Interviewer: The target is a DNA-binding protein from Actinomycetes, possibly just one domain of it: MRTFPAAVPLVDAGRAFGLGRTKTHELARAGEFPVPLIKIGSSYRARRSDILDALGIVDAEPAATAS

The starting nanobody, numbered sequentially along its chain, is: QVQLVESGGGPVEAGGSLRLSCAASGRTEDIAWMAWFRQAPGKEREFLSVLILVLGVTSIADSVKGRFTMSRDPAKITVYLQMNGLKPEDTAVYYCAAKTRGGKYRVPEDDEYNDWGQGTQVTVSS

Designer: Every structure and outcome here is predicted, and none is measured.

Interviewer: What does the first step, R106L in the binder's CDR3, do?

Designer: It is predicted to improve binding, and becomes the current lead. The starting design has no reliable pose for comparison, and L106 makes no lasting target contact, so contacts don't explain the gain.

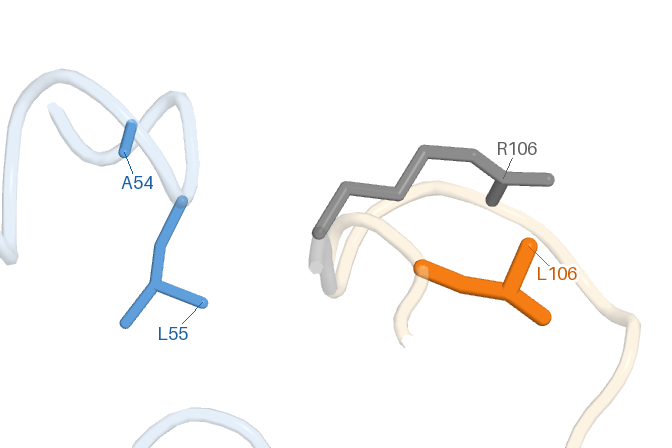
R106L near target A54 and L55, with the old side chain gray, the new one orange and target residues blue. Here and below, any dashes link polar atoms that lie close in one sampled model; the description keeps to bonds found in a majority of the models.

Interviewer: What about G56D in CDR2, with K104R and Y105H in CDR3?

Designer: Computed binding goes up, and all three are kept. D56 retains glycine's backbone hydrogen bond to target A63. Position 104 stays out of contact, while H105 gives up tyrosine's packing on target F17 and P34. Nothing there accounts for the improvement.

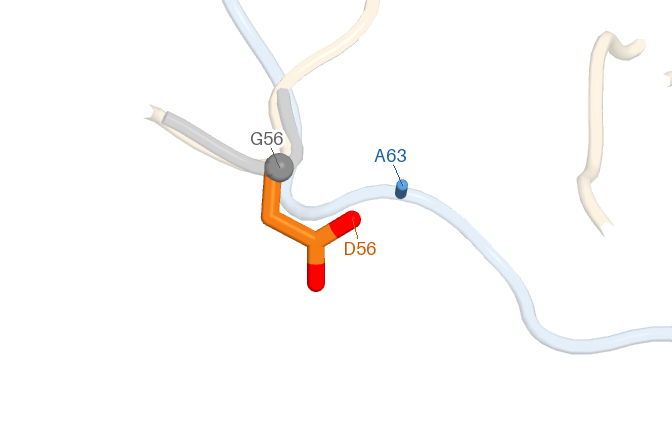
G56D beside target A63.

Interviewer: And I52T and L55P in CDR2, with P108G in CDR3?

Designer: That variant is predicted to bind far worse, with no dependable pose, and is dropped. In the current lead, I52 touches target A16, L55 and I57, binder L55 touches target V8 and A16, and P108 touches target L55. Shrinking these hydrophobic side chains together probably strips away too much packing.

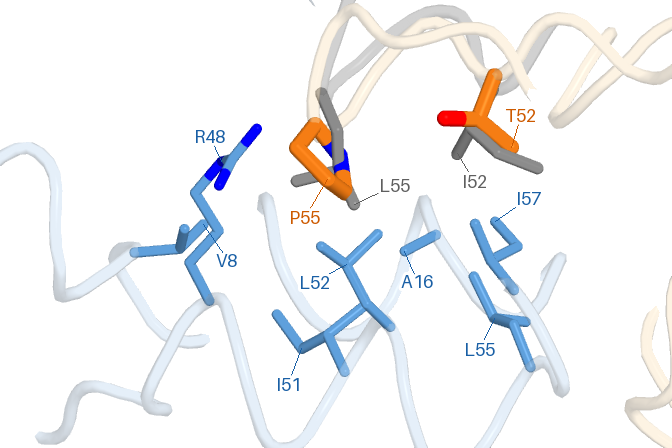
L55P and I52T among target V8, A16, L52, L55 and I57.

Interviewer: How does A32I in CDR1 fare with P108Y?

Designer: The pair is predicted to boost binding, giving a new current lead. Alanine only grazed target R15 and G18, whereas I32 settles against G18, where the lack of a side chain leaves room. Position 108 shifts from target L55 to G56, and binder S59 gains contact with target I57. Either mutation could be responsible.

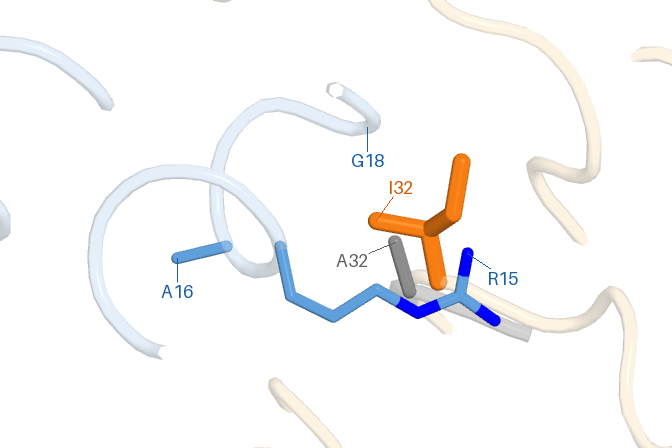
A32I near target R15, A16 and G18.

Interviewer: Next come D56Y, L106F, V107D and Y108I.

Designer: Computed binding goes down sharply and the pose becomes uncertain, so none is kept. In the current lead, D56 now forms a salt bridge with target R2, which tyrosine cannot do. V107 hydrogen-bonds to target L55 through the backbone and nestles against target L55 and I57, an unwelcoming spot for aspartate. Positions 106 and 108 also lose their contacts around target G56, so blame is hard to assign.

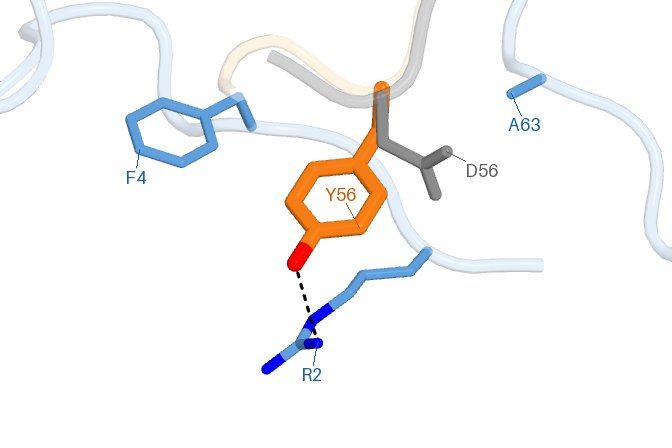
D56Y near target R2, F4 and A63.

Interviewer: What happens with L55H and V57H in CDR2?

Designer: This design is much less likely to bind, by the model, and is discarded without a convincing pose. Binder L55 lay against target V8 and A16, and V57 against target A60 and E61. Polar histidine rings may be poor substitutes for those aliphatic side chains.

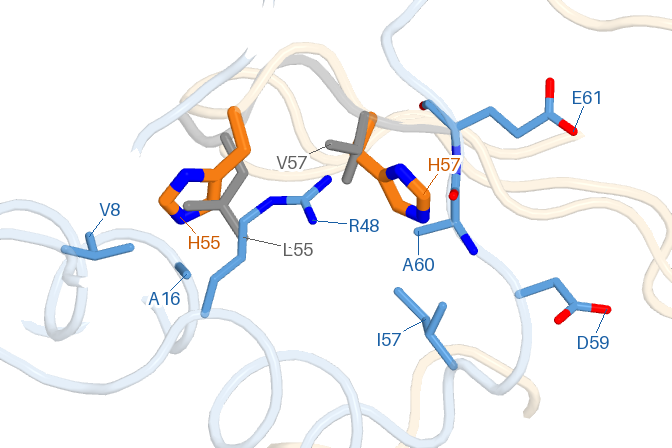
V57H and L55H laid onto the earlier design's pose, near target V8, A16, A60 and E61.

Interviewer: Suppose the step is D56G, H105K and L106R.

Designer: It is predicted to impair binding, so the current lead stands. Glycine keeps the backbone bond to target A63 but loses the R2 salt bridge. Lysine forfeits the contact H105 now has with target F17. R106 bonds to the backbone of target A54 and presses on target L55 and G56, and I32 reaches target R15, but these gains apparently fall short.

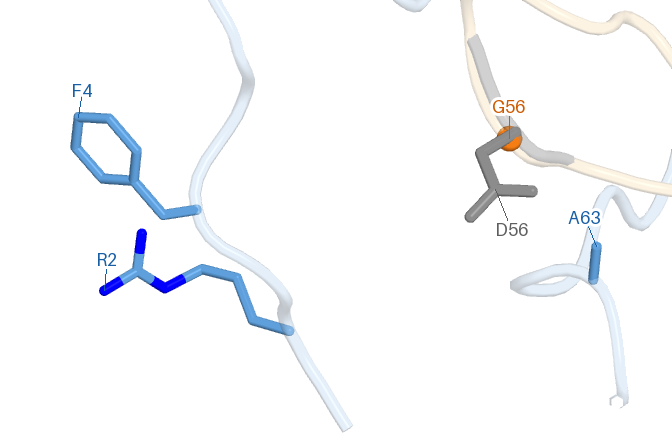
D56G near target R2, F4 and A63.

Interviewer: What of V54G in CDR2 with Y108R?

Designer: They are predicted to diminish binding greatly, and are left behind. V54 covers target D12, R15 and A16 on a helix, while glycine merely brushes D12 and R15. R108 loosens the contact with target G56. Binder E29 also loses its backbone bond to target R15, and S59 its packing on target I57, suggesting the damage spreads.

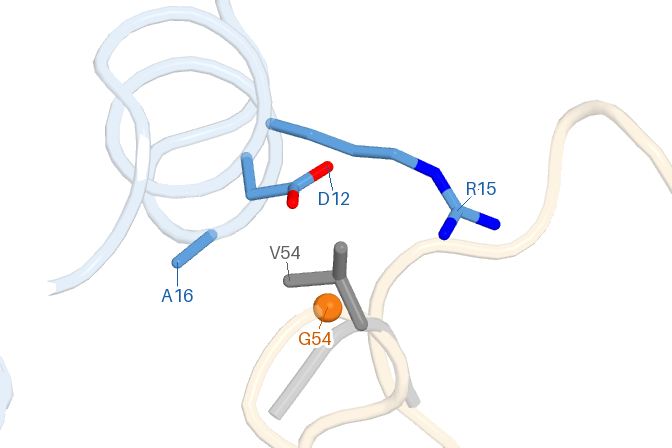
V54G beside target D12, R15 and A16.

Interviewer: And D30T, L55W, S59N and V107S together?

Designer: Computed binding goes down steeply, no trustworthy pose remains, and the set is rejected. D30 only skimmed target R15, but S59 touched target I57 and bonded to the backbone of target D59. Tryptophan may crowd target V8 and A16, and serine lacks valine's hydrophobic surface for target L55 and I57. No single cause is isolated.

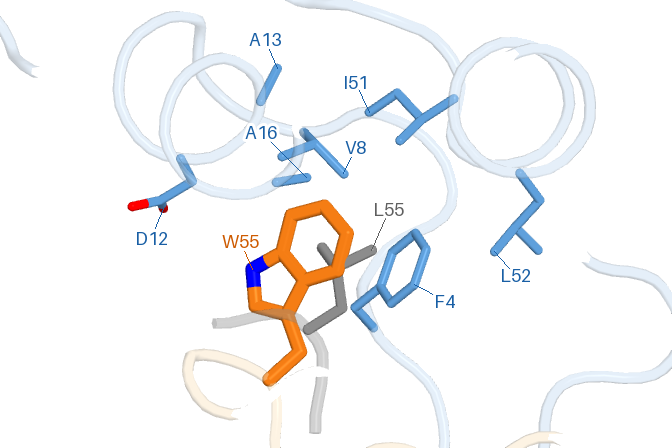
L55W among target F4, V8, A16, I51 and L52.

Interviewer: What does D56G do alone?

Designer: It is predicted to bind far worse, so aspartate stays. The backbone bond to target A63 survives while the salt bridge to target R2 disappears, which points to the charge pair, though glycine's flexibility could contribute. The milder loss alongside H105K and L106R suggests those partly compensated.

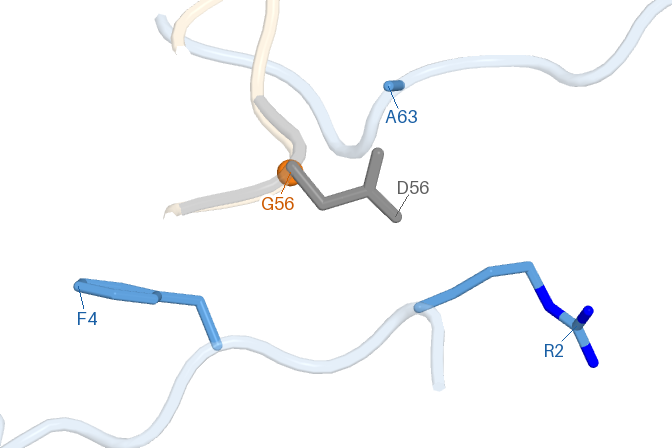
D56G with target R2, F4 and A63.

Interviewer: And H105F by itself?

Designer: The variant is less likely to bind, by the model, and isn't kept. Phenylalanine retains histidine's contact with target F17 and adds target P34. However, binder I31 loses a backbone bond to target R15, and Y108 comes away from target G56. The local gain may be paid for elsewhere.

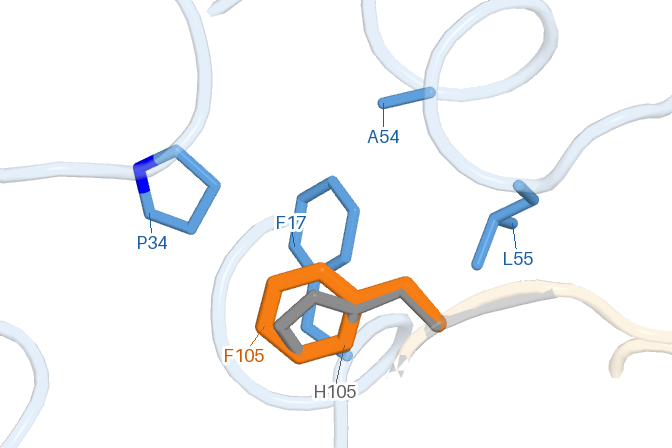
H105F near target F17, P34, A54 and L55.

Interviewer: How about V57P, G103S and V107A?

Designer: These are predicted to impair binding severely, leaving no credible pose, and are dropped. Proline could distort CDR2 where V57 met target A60 and E61. Alanine offers less than V107 did to target L55 and I57. G103 hardly reached target F17, and serine's role is unclear.

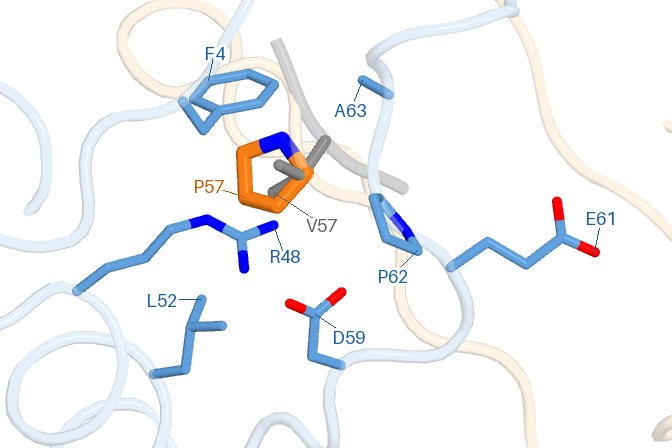
V57P near target L52, D59, E61 and A63.

Interviewer: Then D30T and I32L, with Y108R?

Designer: Computed binding goes down, so the current lead holds. Position 30 still just grazes target R15, and L32 adds R15 to its G18 contact. But R108 sits more loosely on target G56 than tyrosine, binder I31 loses its backbone bond to R15, and binder L55 leaves target A16. Those losses plausibly outweigh the gain.

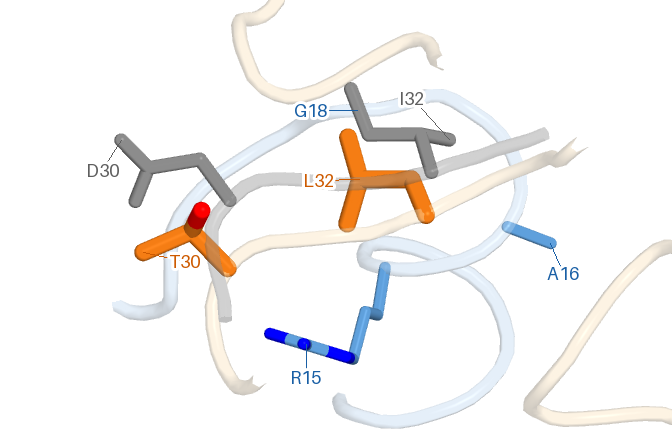
I32L and D30T beside target R15, A16 and G18.

Interviewer: What comes of L55F with L106Q?

Designer: The pair is predicted to diminish binding and isn't carried forward. F55 extends beyond target V8 and A16 to R48, I51 and L52, and Q106 turns a glancing contact into a hydrogen bond with the backbone of target G56. Yet binder I52 loses target L55, and Y108 loses target G56. Perhaps the larger ring displaces its neighbours.

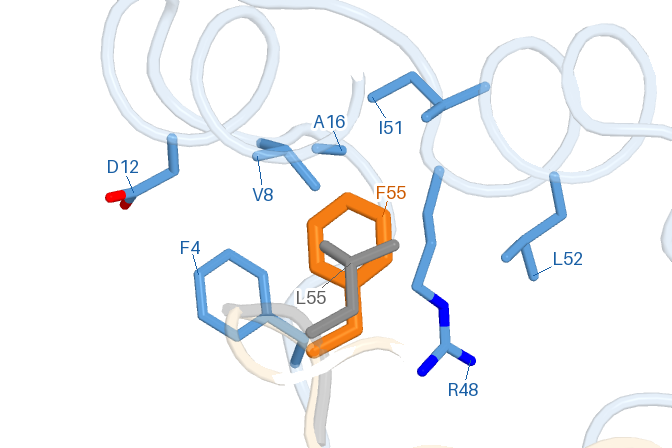
L55F among target V8, A16, R48, I51 and L52.

Interviewer: And I32L with L51F in CDR2?

Designer: Computed binding is essentially unchanged, and neither is adopted. L32 again touches target R15 as well as G18. F51 sits more firmly than leucine on target A63, and binder R72 gains packing on A63 and a hydrogen bond to target T65. Losing binder I31's backbone bond to R15 may offset that.

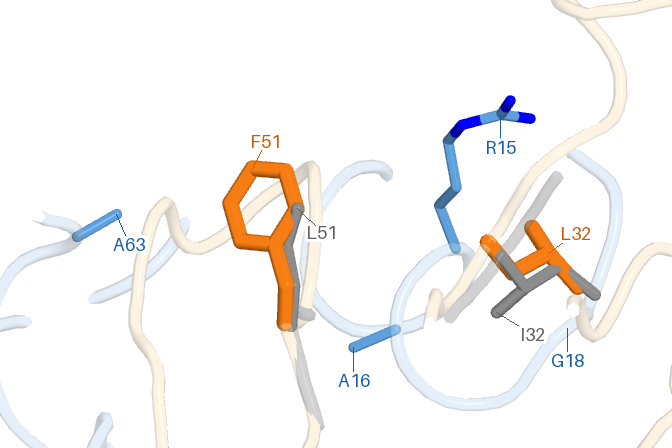
I32L and L51F with target R15, A16, G18 and A63.

Interviewer: What about V57I, with R101N, G102P and G103N in CDR3?

Designer: This is predicted to bind better, and becomes the current lead. Binder I57 keeps target A60 and E61 and reaches target L52. A previously loose stretch of CDR3 now engages: N101 brushes target F17 and G18, P102 rests on target G18 and L19, and N103 lies against F17 with a backbone hydrogen bond. Replacing glycines may stiffen the loop. I32 gains target R15 and L106 closes on target L55 and G56, while H105 and Y108 lose their packing. The credit belongs to the set.

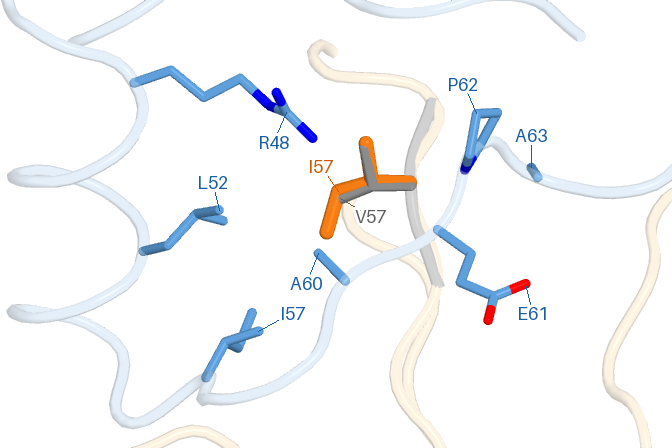
V57I near target R48, L52, A60 and E61.

Interviewer: How do I57D, N103Y and Y108F fare?

Designer: They are predicted to diminish binding heavily, and are discarded. D57 gains a salt bridge to target R48 but loses target E61 and puts a charge against hydrophobic target L52. Y103 keeps the F17 contacts and adds target P34 and L55, while position 108 still only skims target G56. Binder L55 and T58 gain contacts, but P102 loses target L19 and L106 loses G56. Burying aspartate may cost more than its salt bridge returns.

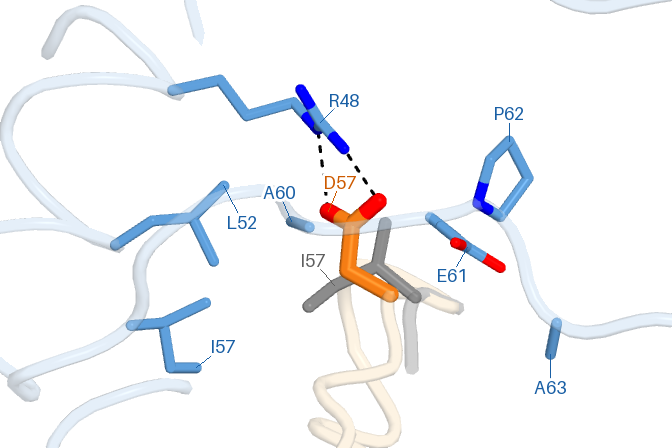
I57D near target R48, L52, A60 and E61.

Interviewer: And W33D in CDR1 with I57L?

Designer: The design is far less likely to bind, by the model, so neither stays. W33 bonded to the backbone of target A16 and leaned on target L55, whereas aspartate holds no contact. L57 trades target E61 for R48. Y108 regains target G56, but I32 loses target R15, and binder I52 and L55 both leave target A16. Removing tryptophan is the likelier cause, though it isn't isolated.

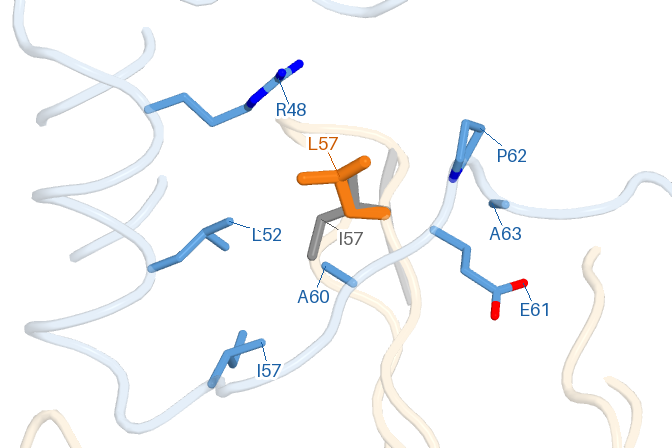
I57L near target R48, L52, A60 and E61.

Interviewer: Which design is best overall?

Designer: The one from step 16, carrying A32I, G56D, V57I, R101N, G102P, G103N, K104R, Y105H, R106L and P108Y. It is predicted to bind far better than the start, with a confidently modelled interface: QVQLVESGGGPVEAGGSLRLSCAASGRTEDIIWMAWFRQAPGKEREFLSVLILVLDITSIADSVKGRFTMSRDPAKITVYLQMNGLKPEDTAVYYCAAKTNPNRHLVYEDDEYNDWGQGTQVTVSS

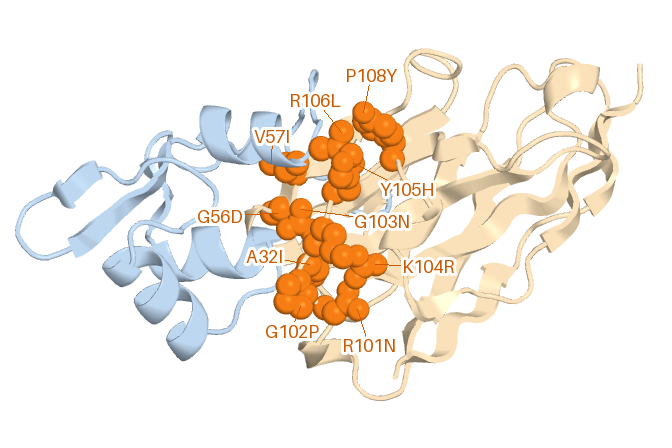
The final complex, target pale blue and binder pale orange, with side chains that differ from the start as orange spheres.

Interviewer: So what does this target want from a binder?

Designer: The predictions favor hydrophobic coverage of its helices and nearby loops. Binder I52, V54 and L55 surround target A16, binder I57 reaches target L52, and W33, L106 and V107 meet target L55. Medium aliphatic side chains suit these positions, apart from the tryptophan at 33. The clearest single preference is aspartate at binder 56, opposite target R2.

Backbone hydrogen bonds frame that core: binder E29 and D30 with target R15, N103 with target F17, and V107 with target L55. Binder I32 and P102 cover target G18. The target's tail runs along CDR2 and the framework, pairing its backbone with binder D56, T58 and R72, while binder K65 forms a salt bridge with target D59.

The predictions disfavor glycine at binder 56 and phenylalanine at 105. From combined mutations, they also argue against shrinking the hydrophobic core, putting charge or proline into it, or adding rings at binder 55. An extra contact at one position often comes with losses elsewhere, so the model favors side chains that fit while leaving their neighbours in place.